Redesigning a nanobody against D,D-heptose 1,7-bisphosphate phosphatase

The starting design is a 121-residue nanobody that sits against D,D-heptose 1,7-bisphosphate phosphatase from Nostocaceae, using all three binding loops (CDRs) and part of its framework. Every structure and binding outcome here is a computed prediction, and none comes from an assay.

Target sequence: MPAIFLDKDGTLIENVPNNVYPQLIEIKIGAIEGLQILSKAGYKLIVITNQSGVARDYFPESALAGVEARLNEILEKADLSLDGFYYCPHHPNGVISEYAIACECRKPKPGLILRAASEQNIDLPNSWFIGDNLSDVKAGHSAGCKTILIDQGNQSQPEMSRLGVADYILVNLSIAAQVICKHSGSNF

Starting design: QVQLVESGGALVQPGGSLRLSCAASGFSFSFYDMRWYRQAPGKEREWVAYISFSGAETSYEDSVKGRFTISRDDARNTVYLQMNSLKPEDTAVYYCAKYNLGASVSSPYSWGQGTQVTVSS

Predicted complex (target, then binder):
Amino acid sequence: MPAIFLDKDGTLIENVPNNVYPQLIEIKIGAIEGLQILSKAGYKLIVITNQSGVARDYFPESALAGVEARLNEILEKADLSLDGFYYCPHHPNGVISEYAIACECRKPKPGLILRAASEQNIDLPNSWFIGDNLSDVKAGHSAGCKTILIDQGNQSQPEMSRLGVADYILVNLSIAAQVICKHSGSNF
Amino acid sequence: QVQLVESGGALVQPGGSLRLSCAASGFSFSFYDMRWYRQAPGKEREWVAYISFSGAETSYEDSVKGRFTISRDDARNTVYLQMNSLKPEDTAVYYCAKYNLGASVSSPYSWGQGTQVTVSS
Repeated sequence: MPAIFLDKDGTLIENVPNNVYPQLIEIKIGAIEGLQILSKAGYKLIVITNQSGVARDYFPESALAGVEARLNEILEKADLSLDGFYYCPHHPNGVISEYAIACECRKPKPGLILRAASEQNIDLPNSWFIGDNLSDVKAGHSAGCKTILIDQGNQSQPEMSRLGVADYILVNLSIAAQVICKHSGSNF
Repeated sequence: QVQLVESGGALVQPGGSLRLSCAASGFSFSFYDMRWYRQAPGKEREWVAYISFSGAETSYEDSVKGRFTISRDDARNTVYLQMNSLKPEDTAVYYCAKYNLGASVSSPYSWGQGTQVTVSS
């Protein structure tokens, strides 16, 4: 089955640094609508997130359970569910020695996407990665996905567009969902 | 089901060598990072070594650097820990661990049952 891989911070929810506080989780405008469109179109919905705060000792790894639970609670009210929540706790410059490592799962590396695909039998060439950072686009591209960079009217870097790293640059998840369905319509 | 079975633990003299093995099954081994941990009597479990899913990246706890080597054989679904220049401080139960993906963050690792290494004169 094809999937939509999603960055969490700045794509699905508002970007609050080191946010492991469920009460501070705020869904971005267009995200619910976008995910409803994609779910009805038959895509799996999978979160892929870097969580270097674990390696940096800003919060324990266990704090991410509350984040996942709150996201599931919000999405269930909209009749949505995530098919996966994958995170990388590593950073080579971290302070917790067992997480202060160079890994293959931290975006822009595709390790988490590849693991999700293996576990869930995902059709990566027909799948998309939607994120708001160059590392998301690079991770998706490296895994063989199509890619969307979310840019909500902040200054886009011309070199990102010129380098052709993302297949589309769009303003939010609602627009991204519409583009994905038009792009894939002749393929179904 | 995920299974991790450690073997190769033994009683050895200081300065001796051992090779630990961890046979893995029940998951797509080649897509997972693998780790070794150890737990001495009365102490907390501590990280020892890491190897990335491709084997391209390895990392070690400071007290074992230069003495221990982690490796993997994806054809045999096995992780190894070569331990050289063993010291009494290396006495512990050694565990391999699979770093889990998705679903639950309250249980980020799957563990084996461990193998005992004892270093004494």

Numbering is sequential along each chain, with no antibody scheme. CDR1 meets the target helix bearing Leu114, Arg115, Ser118 and Glu119, while CDR2 gathers around target Ile101 and Glu104 in a loop. The framework covers target Ser97 and Glu98, and CDR3 reaches target Glu61, Tyr86 and Pro89. Each variant is built on and compared with the working design, the best so far.

Is the F31L, E57R variant predicted to bind more tightly than the starting design?

Result: No, predicted binding is essentially unchanged. In CDR1, Leu31 keeps the backbone hydrogen bond to target Arg115 but loses the ring's contacts with Leu114 and Ser118. In CDR2, Arg57 trades a salt bridge with target Lys109 for a like-charge encounter, while reaching target Glu104, which may compensate. Neither replacement is kept.

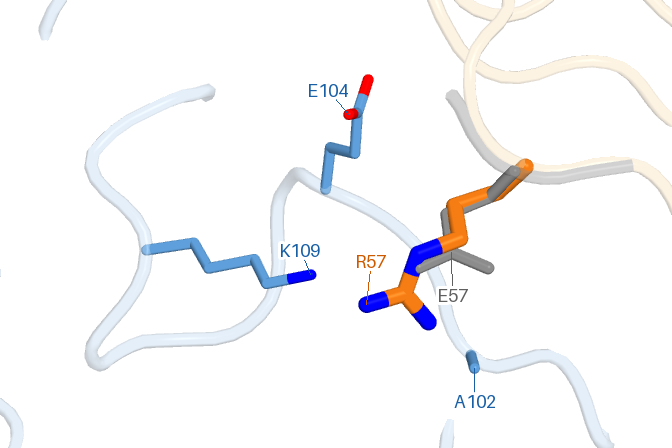
E57R near target Ala102, Glu104 and Lys109, with the old side chain gray, the new one orange and target residues blue. In every panel, a dashed line is a polar contact in that particular model; a bond that most other predictions lack is treated as absent in the text.

Is the E57R, V105I variant predicted to be the better binder?

Result: No, predicted worse. Binder Arg57 again puts positive charge beside target Lys109, and this time leaves Ala102. In CDR3, Val105 rests against target Leu64 and Ala65, whereas the larger isoleucine finds no lasting contact. Either replacement could be responsible.

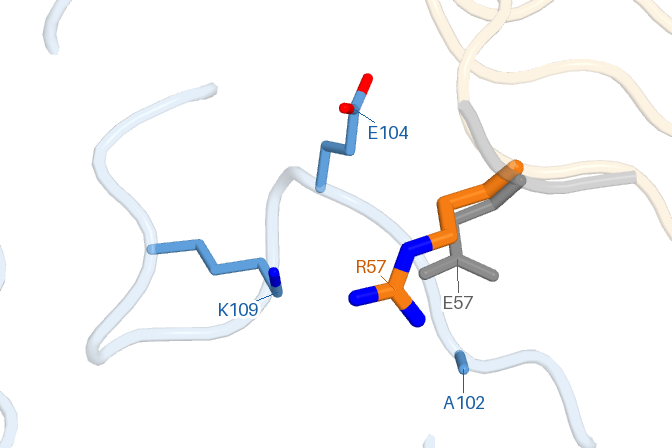
E57R beside target Ala102, Glu104 and Lys109.

Is the S54D, Y99R variant expected to retain less affinity than the working design?

Result: Yes, far less is predicted. In the working design, CDR2 Ser54 hydrogen-bonds to target Glu104 through both backbone and side chain, and CDR3 Tyr99 bonds to target Glu61. The variant cannot be placed reliably, so repulsion between its new aspartate and target Glu104 is only a possible cause.

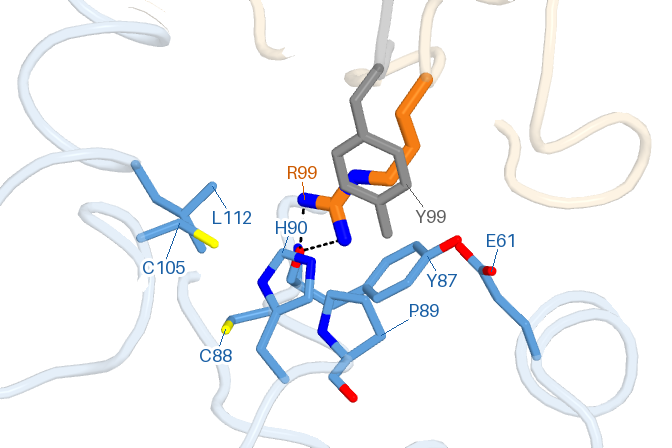
Y99R among target Glu61, Tyr87, Pro89 and His90.

Does the S28Y, F53T variant bind more tightly in the model?

Result: No; modelled binding is much weaker. CDR1 Ser28 ordinarily hydrogen-bonds to target Ser118, and CDR2 Phe53 lies against target Glu104 and Gly111. Added bulk at the first site or lost ring surface at the second might hurt, but no dependable structure emerges to tell.

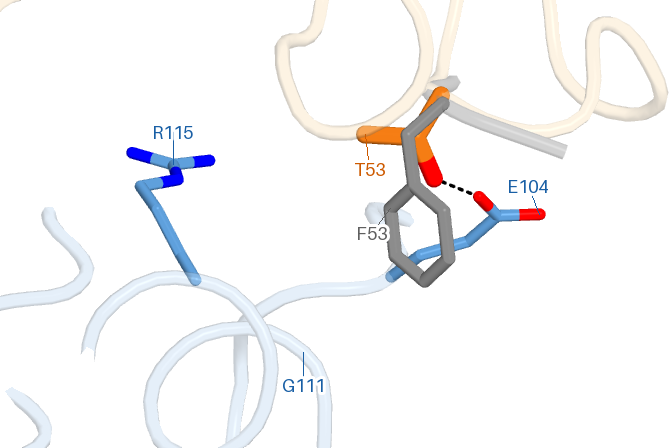
F53T beside target Glu104, Gly111 and Arg115.

Is the Y99R, L101G variant predicted to be the better binder?

Result: Yes, predicted better. In CDR3, Arg99 turns the hydrogen bond with target Glu61 into a salt bridge, bonds to Tyr87 and stays against Pro89. Binder Gly101 gives up most of leucine's contact with target Tyr86, Arg115 and Glu119, while binder Gly102 gains a backbone-to-backbone bond with target Phe85. Removing the leucine may let the loop approach that strand, although neither replacement is tested alone. Both enter the working design.

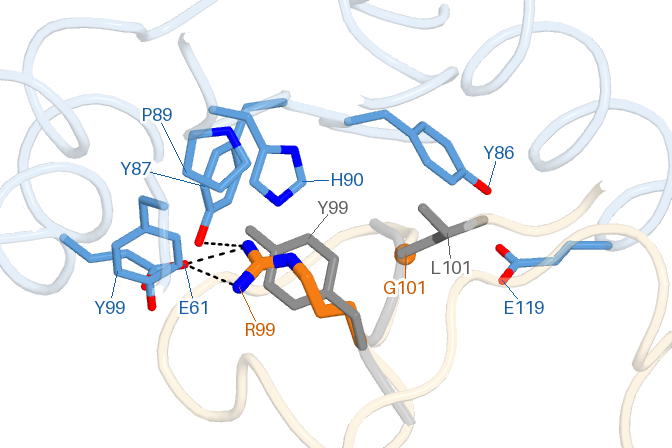
Y99R and L101G with target Glu61, Tyr86, Tyr87, Pro89 and Glu119.

Is the S52Y, G101F variant expected to retain less affinity than this new working design?

Result: Yes, it is predicted to retain far less. CDR2 Ser52 hydrogen-bonds to target Glu104 beforehand, and binder Gly101 only grazes target Tyr86 and Glu119. Large rings may crowd either site, though the variant's placement is too uncertain to show it.

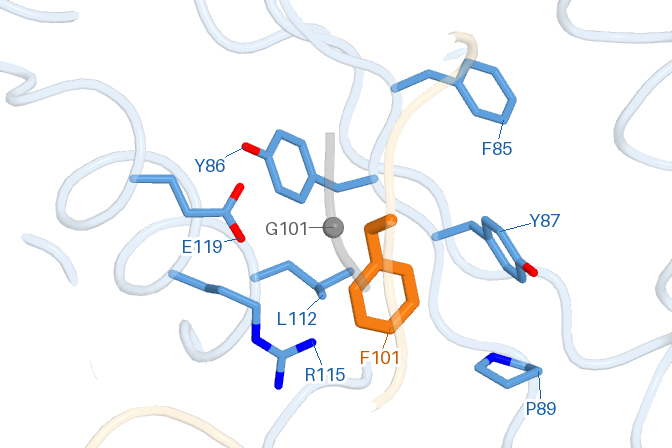
G101F, with the variant laid onto the earlier design's pose, near target Tyr86, Tyr87, Arg115 and Glu119.

Is the S52K, S104H variant computed to bind more tightly?

Result: No; computed binding is much weaker. Lysine might seem suited to target Glu104, but it is much longer than the binder serine already bonded there. CDR3 Ser104 only brushes target Glu68 before its replacement. Without a trustworthy structure for the variant, the cause stays open.

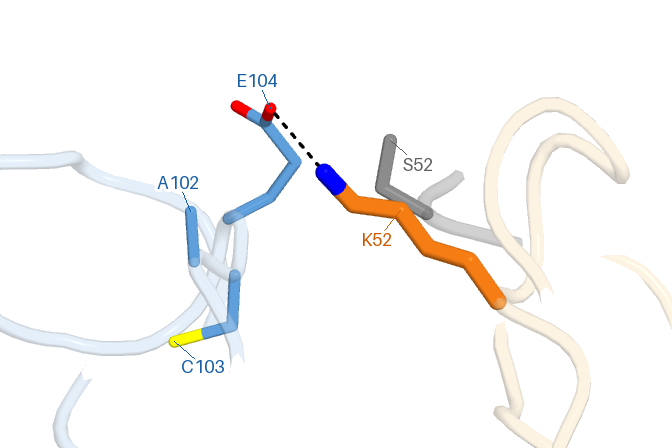
S52K beside target Ala102, Cys103 and Glu104.

Is the R99E, S106G variant predicted to be the better binder?

Result: Yes, predicted better. Binder Glu99 gives up arginine's contacts, including the salt bridge to target Glu61, and hydrogen-bonds to target His90 instead. Binder Gly101 gains a backbone-to-backbone bond with target Tyr87, while binder Ser28 and Arg35 lose their bonds to target Ser118 and His90. CDR3 position 106 has no stable contact before or after, so any effect of glycine may come through loop shape. Both replacements are carried forward, their separate contributions unknown.

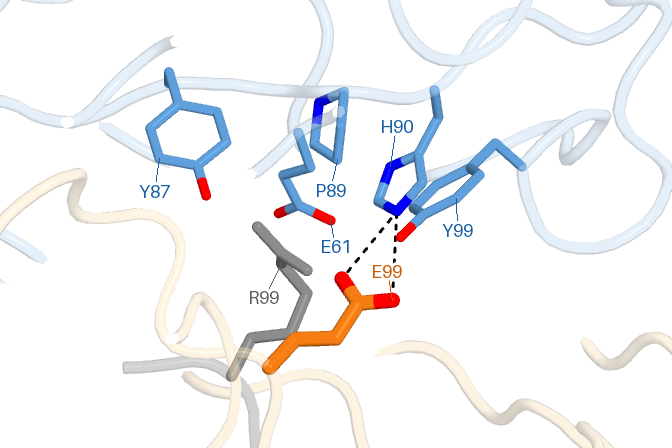
R99E with target Glu61, Tyr87, Pro89 and His90.

Is the D33P, F53L variant expected to retain less affinity than the updated working design?

Result: No, predicted affinity is about the same. CDR1 position 33 only skims the target with either side chain. Binder Leu53 loses the ring's contact with target Gly111 but stays against Glu104 and bonds to it through the backbone, so a smaller hydrophobic residue appears adequate here. The working design stays as it is.

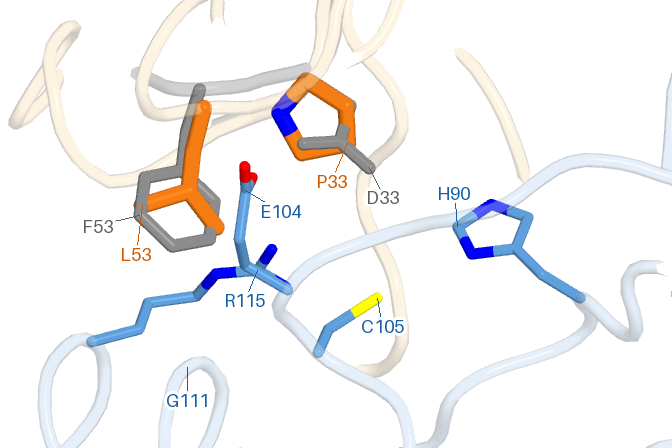
F53L and D33P near target His90, Glu104, Gly111 and Arg115.

Does the P108S, Y109H variant bind more tightly in the model?

Result: No, modelled binding is essentially unchanged. In CDR3, Ser108 touches target Glu61 as proline does. Binder His109 loses tyrosine's hydrogen bond to target Tyr99, which suggests that this bond is dispensable. Neither replacement is adopted.

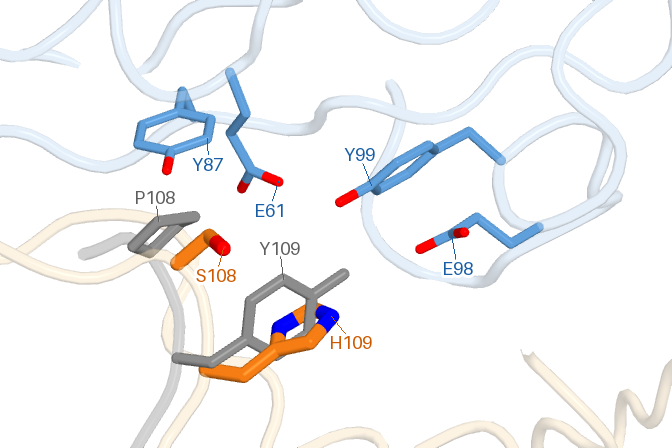
P108S and Y109H near target Glu61, Glu98 and Tyr99.

Is the Y32S, S52Y variant predicted to be the better binder?

Result: No, predicted far worse. CDR1 Tyr32 lies against target Arg115 and hydrogen-bonds to Glu119, a reach serine probably cannot match. The variant has no reliable placement. Every variant replacing binder Ser52 with something larger has fared badly, though always alongside another replacement.

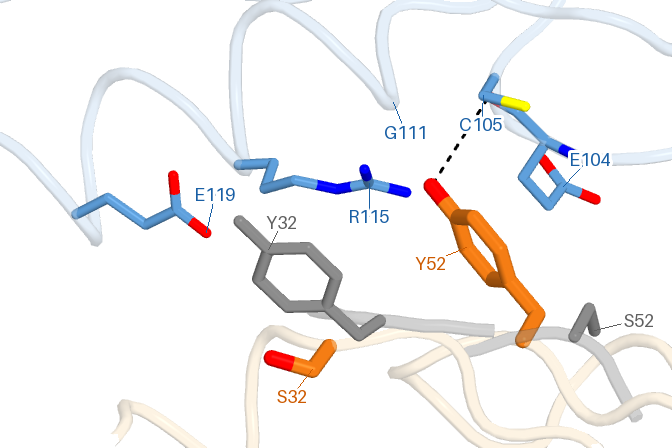
S52Y and Y32S with target Glu104, Arg115 and Glu119.

Is the F31Y, Y50I variant expected to retain less affinity?

Result: Yes, it is predicted to retain less. Binder Tyr31 preserves phenylalanine's contacts with the target helix, and CDR2 Ile50 still meets target Ile101. Binder Ser52 sits less snugly against target Glu104, but binder Arg35 gains a salt bridge with target Glu98. The contacts do not clearly explain the decline.

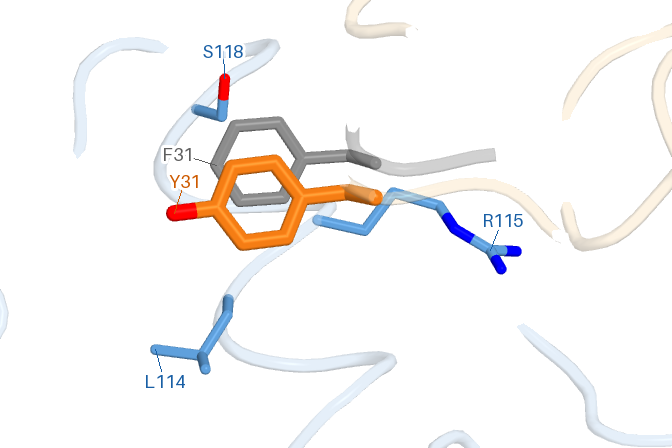
F31Y against target Leu114, Arg115 and Ser118.

Is the E99L, A103M variant computed to bind more tightly?

Result: No; computed binding is much weaker. Binder Leu99 touches target Pro89, but its side chain cannot hydrogen-bond to His90, and the backbone bond from binder Gly101 to target Tyr87 also disappears. CDR3 position 103 hardly reaches target Phe85 as either alanine or methionine. The lost bonds are a plausible cause, despite new ones elsewhere.

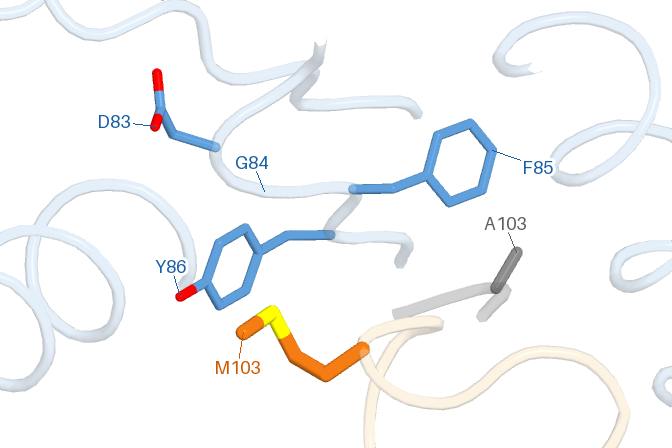
A103M, with the old binder laid onto the new pose, near target Asp83, Gly84, Phe85 and Tyr86.

Is the F31L, F53L variant predicted to be the better binder?

Result: No, predicted far worse. Binder Leu31 loses target Leu114 and Ser118, binder Leu53 loses target Gly111, and CDR3 contacts shift as well. Each replacement appears in an earlier variant with little net effect. Losing both rings may uncover too much of the helix, although those earlier variants also differ at other positions.

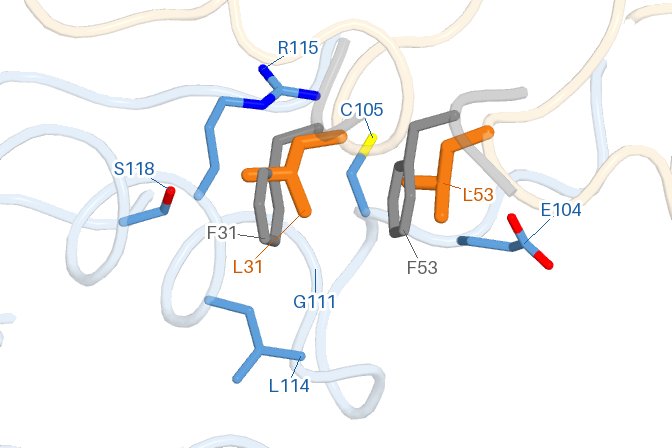
F31L and F53L with target Glu104, Gly111, Leu114, Arg115 and Ser118.

Is the S54K, G101N variant expected to retain less affinity?

Result: No, it is predicted to retain about the same. Binder Asn101 keeps the bond to target Tyr87, which uses only backbone atoms. Binder Lys54 loses serine's bonds to target Glu104, and binder Ser52 lets go too; the contacts do not explain why this costs so little. Neither replacement is kept.

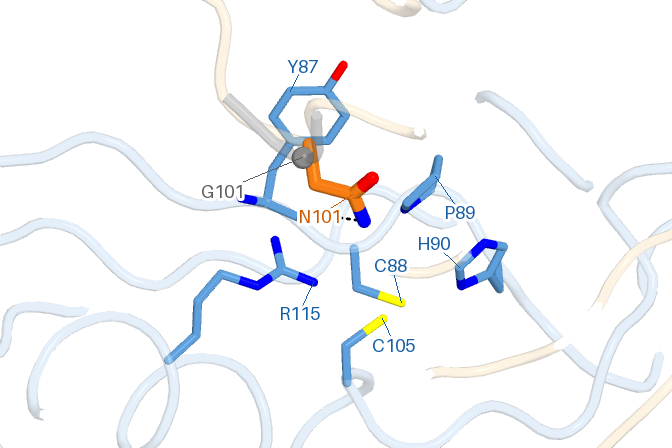
G101N near target Tyr87, Pro89, His90 and Arg115.

The best design overall is the one reached through R99E and S106G, which differs from the start by Y99E, L101G and S106G. It is predicted to bind far better than the starting design, with moderate confidence in the modelled interface.

Final design: QVQLVESGGALVQPGGSLRLSCAASGFSFSFYDMRWYRQAPGKEREWVAYISFSGAETSYEDSVKGRFTISRDDARNTVYLQMNSLKPEDTAVYYCAKENGGASVGSPYSWGQGTQVTVSS

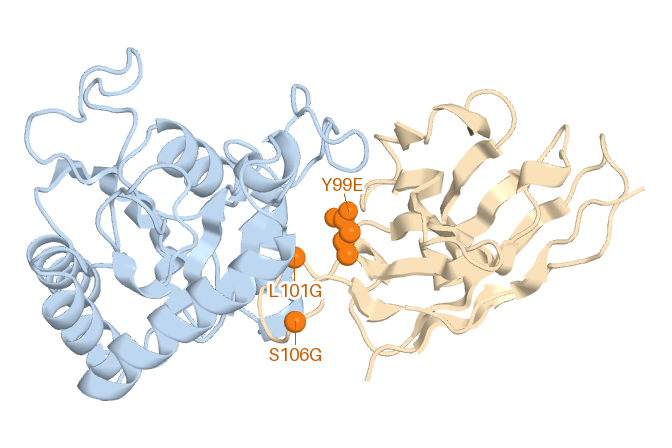
The whole final complex, with the target pale blue, the binder pale orange and side chains that differ from the start as orange spheres.

For this target, the predictions favor a CDR3 whose backbone bonds to the strand at target Phe85 to Tyr87. Glycine suits binder position 101, and asparagine appears tolerated. Binder position 99 seems to want a hydrogen-bonding side chain, with glutamate facing target His90 in the best design. Aromatic binder residues Phe31, Tyr32 and Phe53 cover the target helix, while binder Arg35, Tyr37, Trp47 and Tyr50 hold the loop around target Glu98 and Ile101. Small, polar Ser52 of the binder suits target Glu104, whereas binder positions 33, 108 and 109 look more permissive.

Because the replacements come in pairs, the warnings are inferences. The predictions disfavor bulky residues at binder position 52, aspartate at 54, leucine at 99, phenylalanine at 101, and removing the rings at 31 and 53 together.